The target is an HPr family phosphocarrier protein from Sporolactobacillus.

Target sequence: MKSIFSFKVYAVAFHVKQMIRFYRYCEKMQQTVYVYGKSKVEQIHQLPELLSVLIANLSRDEECLVVVEGDKAGQLKNVLATLRKRMVLENKAVCFA

Starting minibinder sequence: NKLEYFVSKLKEAVENGDEAAIPSTLEKAISYFRKNGYKSEDDLIDVLAEIVEAVIEAARKRQ

In silico complex, binder last:
């Protein structure tokens, strides 16, 4: 059964390593990734495309919506949650420092 | 060094609004570090993250 989930990416709290690791899991599991920015919507087929869209939108302090679709999207939602738990310590330093 | 080179090229592309130069420069950086610099996938991820963070932060400060 195909599922879909999405999450926002902001320049203020952007964690490039987390995003790259998450995308590599999506790529390995052959799930479809889209990035919705203010000026463009792109389906992402490889890492340079992902980073290019993120650079273009986050450089203008504009948020992006990342959408994941596929029969394993639910598993990737759990992967993202796990990656975010590891980042909470880093985000606490950024947010409260 | 090559990290500073790629950061500089990407900053220039963002500053000039050269949309095509951003993905092409990133592809070159990935190719270069795969051939010449990284020992593992994590090392490649670290280098790419450093490049992207530097470019985004520099561009946001110029707003």

Nothing here was measured; all structures and outcomes are computed predictions.

## Design 1

The binder received Glu19→Gln + Leu26→Phe + Glu27→Gln. Glu19 had formed a salt bridge with target Lys40, Leu26 had touched target Pro48, Leu51 and Ser52, and Glu27 had hydrogen-bonded to target Gln46. This design was expected to bind more avidly than its parent, the starting sequence, and became the new parent. Both polar links disappeared, while Phe26 lay against target Pro48, Leu51 and Ile55. A ring may cover that hydrophobic patch better, though its contribution was not isolated.

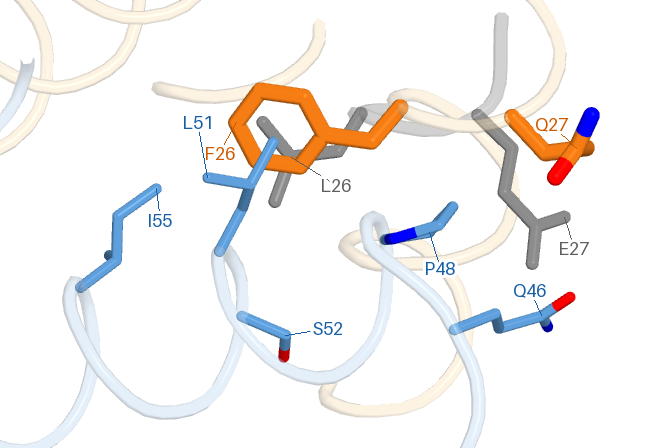
Leu26→Phe + Glu27→Gln (old side chains gray, new orange) beside target Gln46, Pro48, Leu51 and Ile55 (blue). In every panel, a dashed line is a polar contact in that particular model; only those that persist from model to model count as bonds in the text.

## Design 2

Glu41→Tyr + Ile45→Trp + Ala49→Ile altered binder helix 3, where Glu41 had paired with target Arg24, Ile45 had touched target Lys17, Ile20 and Arg21, and Ala49 had met target Val16 and Lys17. The model suggested far lower affinity than the parent's. No reliable binding arrangement emerged, so crowding and loss of the charge pair remained only possible causes.

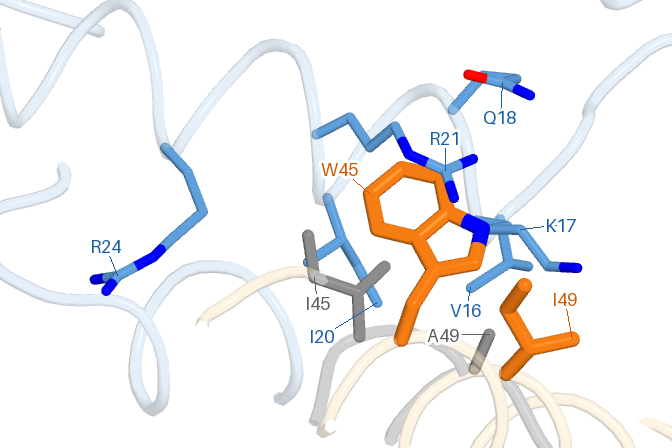
Ile45→Trp + Ala49→Ile, overlaid on the parent's pose, near target Val16, Lys17, Ile20 and Arg21.

## Design 3

Glu41→Asp + Val55→Thr changed the binder's partners for target Arg24 and Ile55, respectively. Afterward, the binder was predicted to hold more loosely. Both contacts survived, but binder Arg60 lost its hydrogen bond to the target Leu58 backbone. The shorter acid may have paired less well, or the hydroxyl may have suited its hydrophobic neighbor poorly.

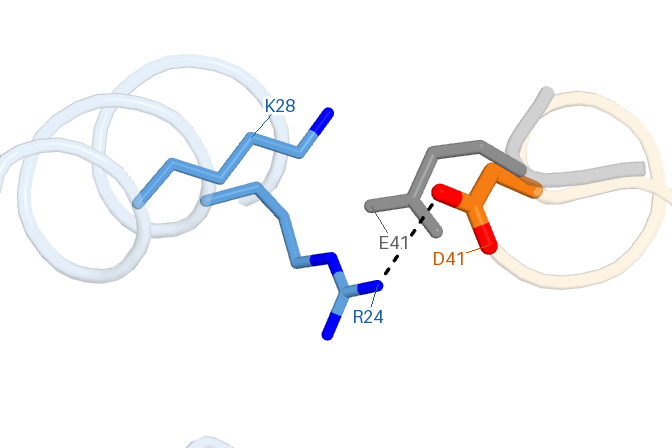
Glu41→Asp with target Arg24 and Lys28.

## Design 4

In Pro23→Asp + Ile30→Met, the proline had rested on target Pro48 and Ser52, and the isoleucine on target Leu47 and Pro48. The predicted effect was strongly affinity-reducing. Asp23 hydrogen-bonded to target Ser52, and Met30 kept only target Pro48. Thinner packing and an acid near target Glu49 plausibly outweighed the new bond.

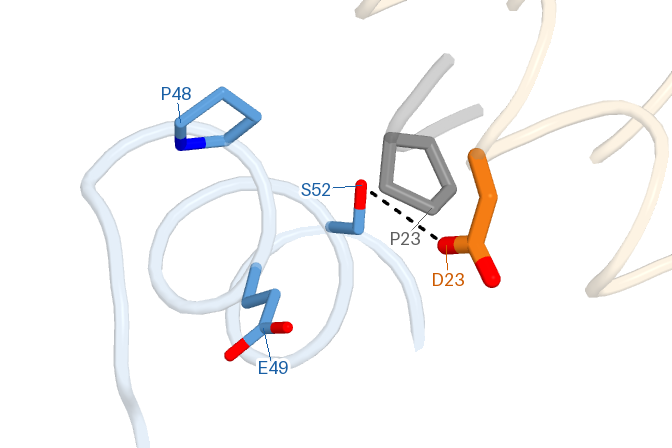
Pro23→Asp with target Pro48, Glu49 and Ser52.

## Design 5

Ile22→Met + Ala59→Val replaced an isoleucine touching target Ser52 and an alanine grazing target Ser59. In predicted binding, the design outperformed the parent, and both edits were kept. Met22 reached target Ser52 and Ile55, Val59 settled against target Ser59, and binder Gln19 gained a hydrogen bond to target Glu42. These gains apparently outweighed lost packing around target Pro48.

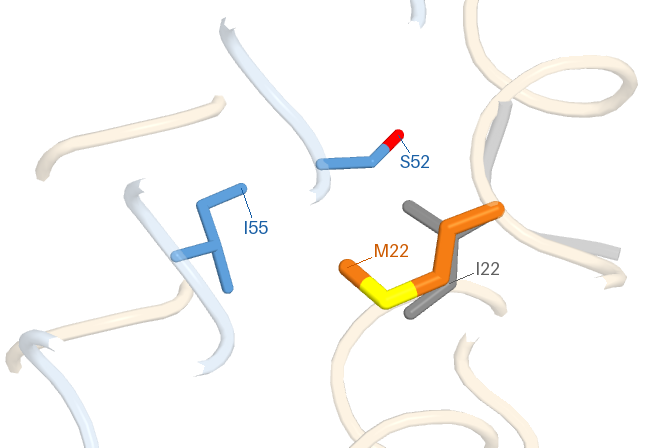
Ile22→Met with target Ser52 and Ile55.

## Design 6

Next came Pro23→Thr + Val52→Trp + Arg62→Ala. Pro23 had touched target Pro48 and Ser52, Val52 had met target Val16, Leu51 and Ile55, and Arg62 had lacked a steady partner. The binder was expected to bind more avidly and became the parent. Trp52 kept valine's contacts and added target Phe14 and Leu54, while Thr23 hydrogen-bonded to target Ser52. Fuller coverage of the hydrophobic surface probably helped.

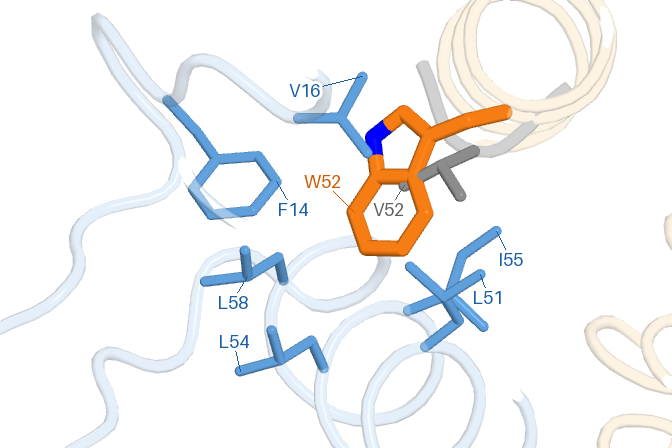
Val52→Trp with target Phe14, Val16, Leu51, Leu54 and Ile55.

## Design 7

Before Gln19→Arg + Met22→Tyr + Ile56→Ser, Gln19 had bonded to target Glu42, Met22 had touched target Ser52 and Ala56, and Ile56 had covered target Ile55 and Ser59. The model put affinity far below the parent's. Arg19 paired with target Glu42 but approached the positive target Lys40. Tyr22 met target Leu51, Ser52 and Ile55, the last of which binder Ser56 hardly reached. Repulsion and lost hydrophobic cover were both plausible costs.

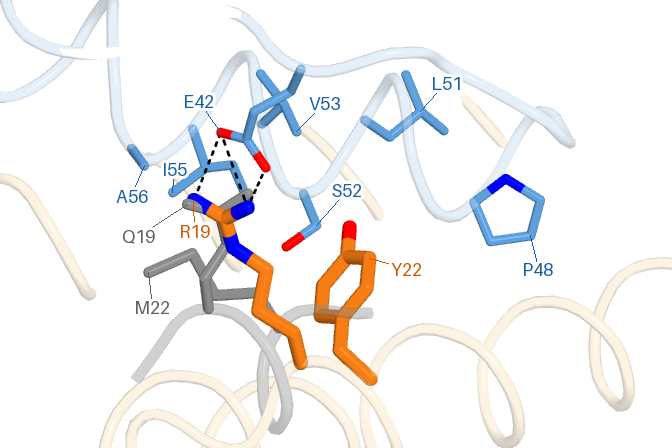
Gln19→Arg + Met22→Tyr with target Glu42, Leu51, Ser52 and Ile55.

## Design 8

Lys2→Ala + Val14→Ala + Thr23→Ala trimmed a lysine with no steady contact, a valine touching target Ile55, and a threonine bonded to target Ser52. The binder was predicted to hold about as before, and the parent stayed. Ala14 lost contact, and Ala23 only brushed target Pro48, Glu49 and Ser52. The threonine's hydrogen bonds therefore seemed dispensable.

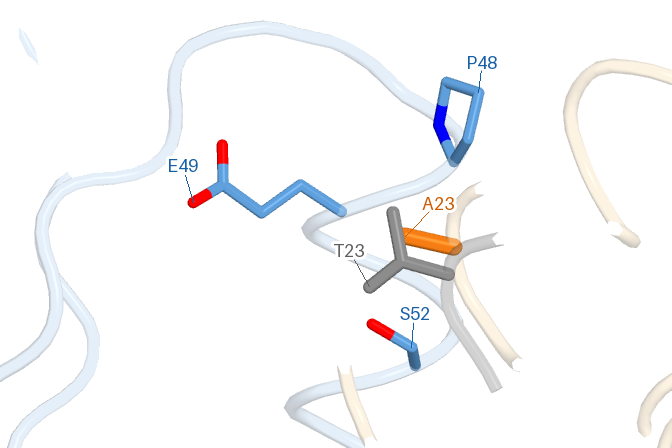
Thr23→Ala with target Pro48, Glu49 and Ser52.

## Design 9

Phe26→Lys + Glu41→Asp + Gln63→Thr replaced the ring on target Pro48, Leu51, Ser52 and Ile55, the acid paired with target Arg24, and a terminal residue grazing target Ser59. The edits were computed to be strongly affinity-reducing, and the binder could not be placed with confidence. Since Asp41 had accompanied a smaller loss in design 3, a charge on the hydrophobic patch was the leading suspect.

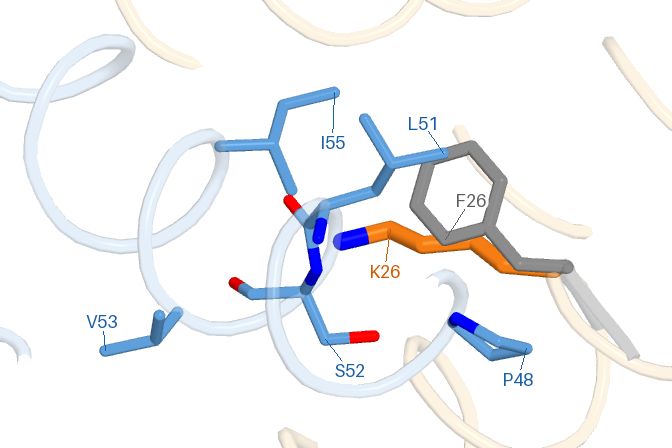
Phe26→Lys, overlaid on the parent's pose, near target Pro48, Leu51, Ser52 and Ile55.

## Design 10

Gln19→Asp + Glu41→Val + Ile45→Glu changed the partners of target Glu42 and Arg24, plus an isoleucine lying across target Lys17, Ile20 and Arg21. In modelled binding, the design fell far short of the parent. Asp19 paired with target Lys40, Val41 merely touched target Arg24, and Glu45 bridged target Arg21 and Arg24. New salt bridges apparently could not replace the original interactions, including binder helix 1's packing against target Ile55.

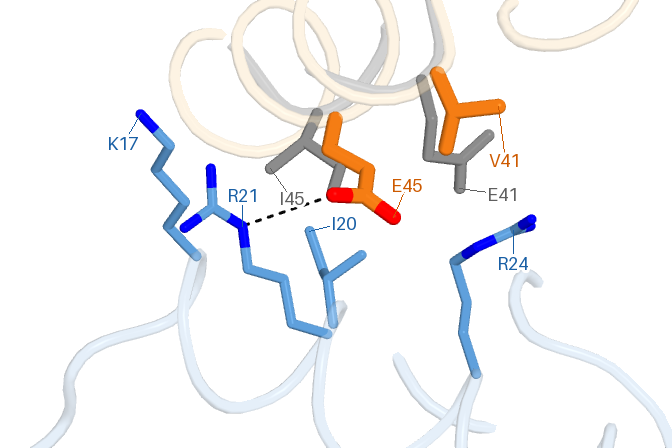
Glu41→Val + Ile45→Glu with target Lys17, Ile20, Arg21 and Arg24.

## Design 11

With Thr23→Ala + Gln27→Glu + Trp52→Val, the outgoing threonine had bonded to target Ser52, the glutamine had touched target Pro48, and the tryptophan had spanned the hydrophobic surface. The binder was expected to bind less avidly than the parent. Glu27 bonded to target Gln46, but Val52 reached only target Val16 and Ile55. Ala23 had been tolerated earlier, making the missing tryptophan a likelier cause.

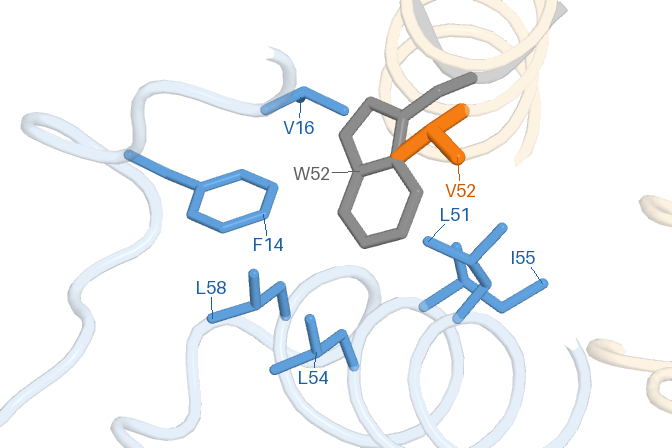
Trp52→Val with target Phe14, Val16, Leu51, Leu54 and Ile55.

## Design 12

Gln19→Lys + Met22→Phe + Phe26→Val altered the partner of target Glu42, the methionine on target Ser52 and Ala56, and the ring stretching from target Pro48 to Ile55. The model suggested lower affinity. Lys19 paired with target Glu42 but sat near target Lys40. Phe22 covered target Leu51, Ser52 and Ile55, while Val26 retained only target Pro48. In this combination, a ring at binder position 22 seemed not to substitute for one at 26.

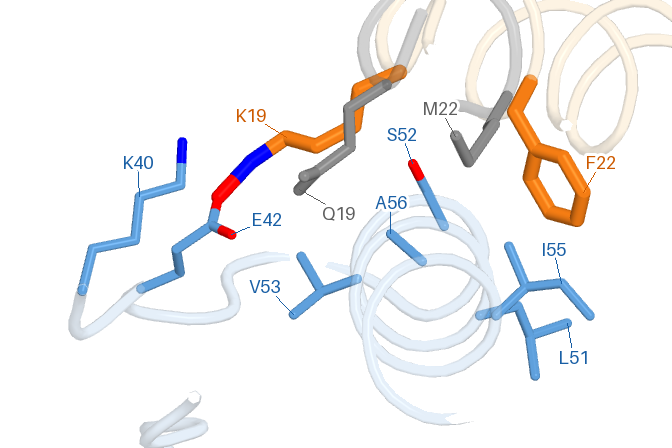
Gln19→Lys + Met22→Phe with target Lys40, Glu42, Leu51, Ser52 and Ile55.

## Design 13

Phe26→Ile + Glu41→Arg + Ala49→Arg replaced the same ring, the acid facing target Arg24, and the alanine against target Lys17. The binder was predicted to hold far more loosely. No dependable complex emerged, but the arginines may have been repelled by the target's basic helix, compounding the ring's loss.

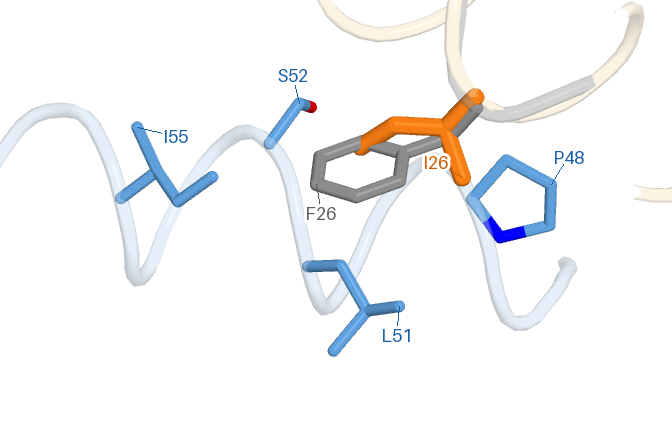
Phe26→Ile, overlaid on the parent's pose, near target Pro48, Leu51, Ser52 and Ile55.

## Design 14

Trp52→Val + Glu53→Ala + Arg60→Phe removed the broadly packed tryptophan, an acid skimming target Val16, and an arginine bonded to the target Leu58 backbone. The prediction classed the edits as affinity-reducing. Phe60 found target Phe96 and Ala97, but Val52 missed target Phe14 and Leu54. As in design 11, reduced hydrophobic coverage probably contributed.

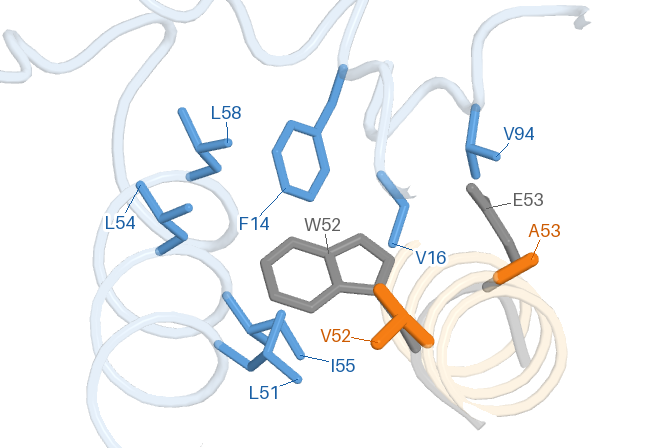
Trp52→Val + Glu53→Ala with target Phe14, Val16, Leu51, Leu54 and Val94.

## Design 15

Leu10→Glu + Gln27→Phe + Asp42→Glu changed residues contacting target Ile55, Pro48 and Arg21, respectively. In predicted binding, the design greatly underperformed the parent. The binder shifted: its Glu42 still paired with target Arg21, but its Glu10 had no steady partner and its Phe27 made only glancing contact. Replacing a hydrophobic leucine with a charge may have disturbed how the helices sat.

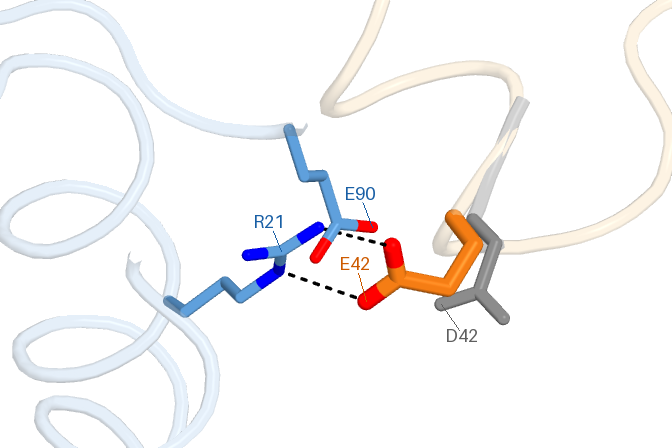
Asp42→Glu with target Arg21 and Glu90, the parent overlaid on the new pose.

## Design 16

Phe26→Leu + Gln27→Glu + Glu53→Gly reverted two residues lying on target Pro48 and removed a side chain grazing target Val16. The binder was expected to bind less avidly than the parent. Glu27 regained its bond to target Gln46, but Leu26 lacked the ring's contacts with target Ser52 and Ile55. This echoed design 1, although glycine may also have destabilized binder helix 3.

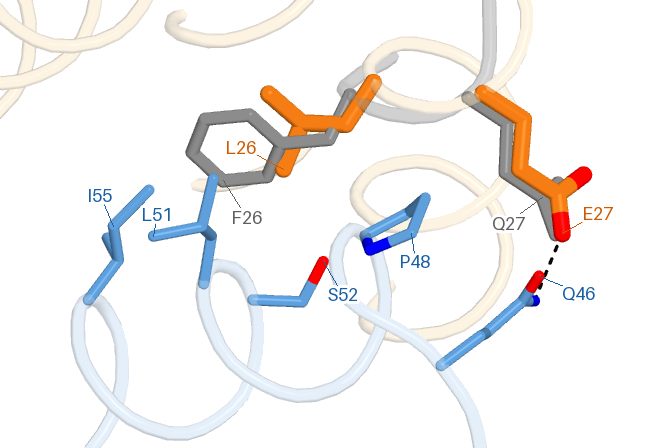
Phe26→Leu + Gln27→Glu with target Gln46, Pro48, Leu51, Ser52 and Ile55.

## Design 17

In Leu10→Gln + Arg60→Thr, the leucine had touched target Ile55 and the arginine had bonded to the target Leu58 backbone. The model left affinity lower than before. Gln10 made no lasting contact, and Thr60 only skimmed target Ser59. Either lost interaction could have been responsible.

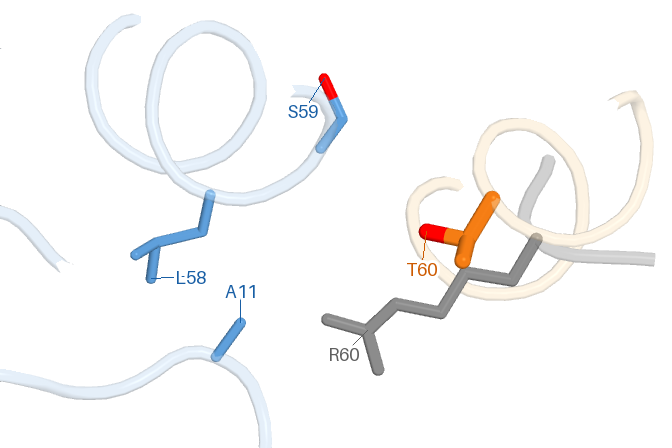
Arg60→Thr with target Ala11, Leu58 and Ser59.

## What the predictions favor

Design 6 was the best overall, with predicted binding far better than the start. It carried Glu19→Gln + Ile22→Met + Pro23→Thr + Leu26→Phe + Glu27→Gln + Val52→Trp + Ala59→Val + Arg62→Ala.

Final sequence: NKLEYFVSKLKEAVENGDQAAMTSTFQKAISYFRKNGYKSEDDLIDVLAEIWEAVIEAVRKAQ

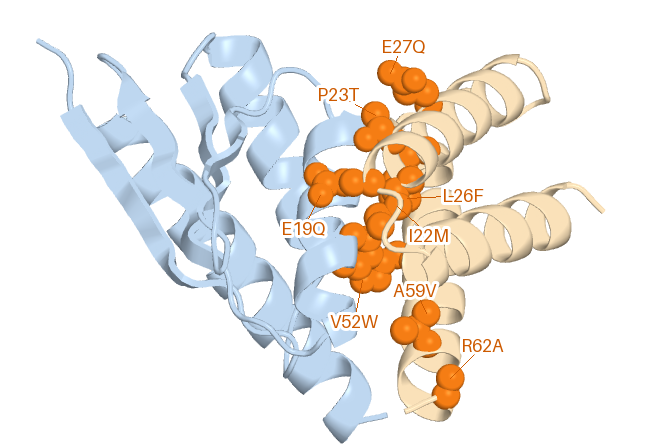
The final complex, with the target pale blue, the binder pale orange and side chains differing from the start as orange spheres.

Because edits always came in groups, preferences at single positions are inferences. The predictions favored aromatic cover of the target's hydrophobic surface: binder Phe26 over target Pro48, Leu51 and Ile55, and binder Trp52 extending to target Phe14 and Leu54. Nonpolar binder Leu10 and Ile56 appeared to support this core around target Ile55.

Along the basic helix, the favored designs kept binder Glu41, Asp42 and Asp46 opposite target Arg24, Arg21 and Lys17, with hydrophobic Ile45 and small Ala49 alongside on the binder. At the binder's edges, they had neutral Gln19, flexible Met22 and an Arg60 long enough to reach the target backbone. Binder position 23 accepted threonine or alanine.

The predictions disfavored combinations that removed either core ring, made binder positions 10 or 56 polar, placed acids at 23 or 45, or put bulky or positive side chains at 41 and 49. Extra hydrogen bonds and salt bridges generally did not make up for lost hydrophobic packing in the core.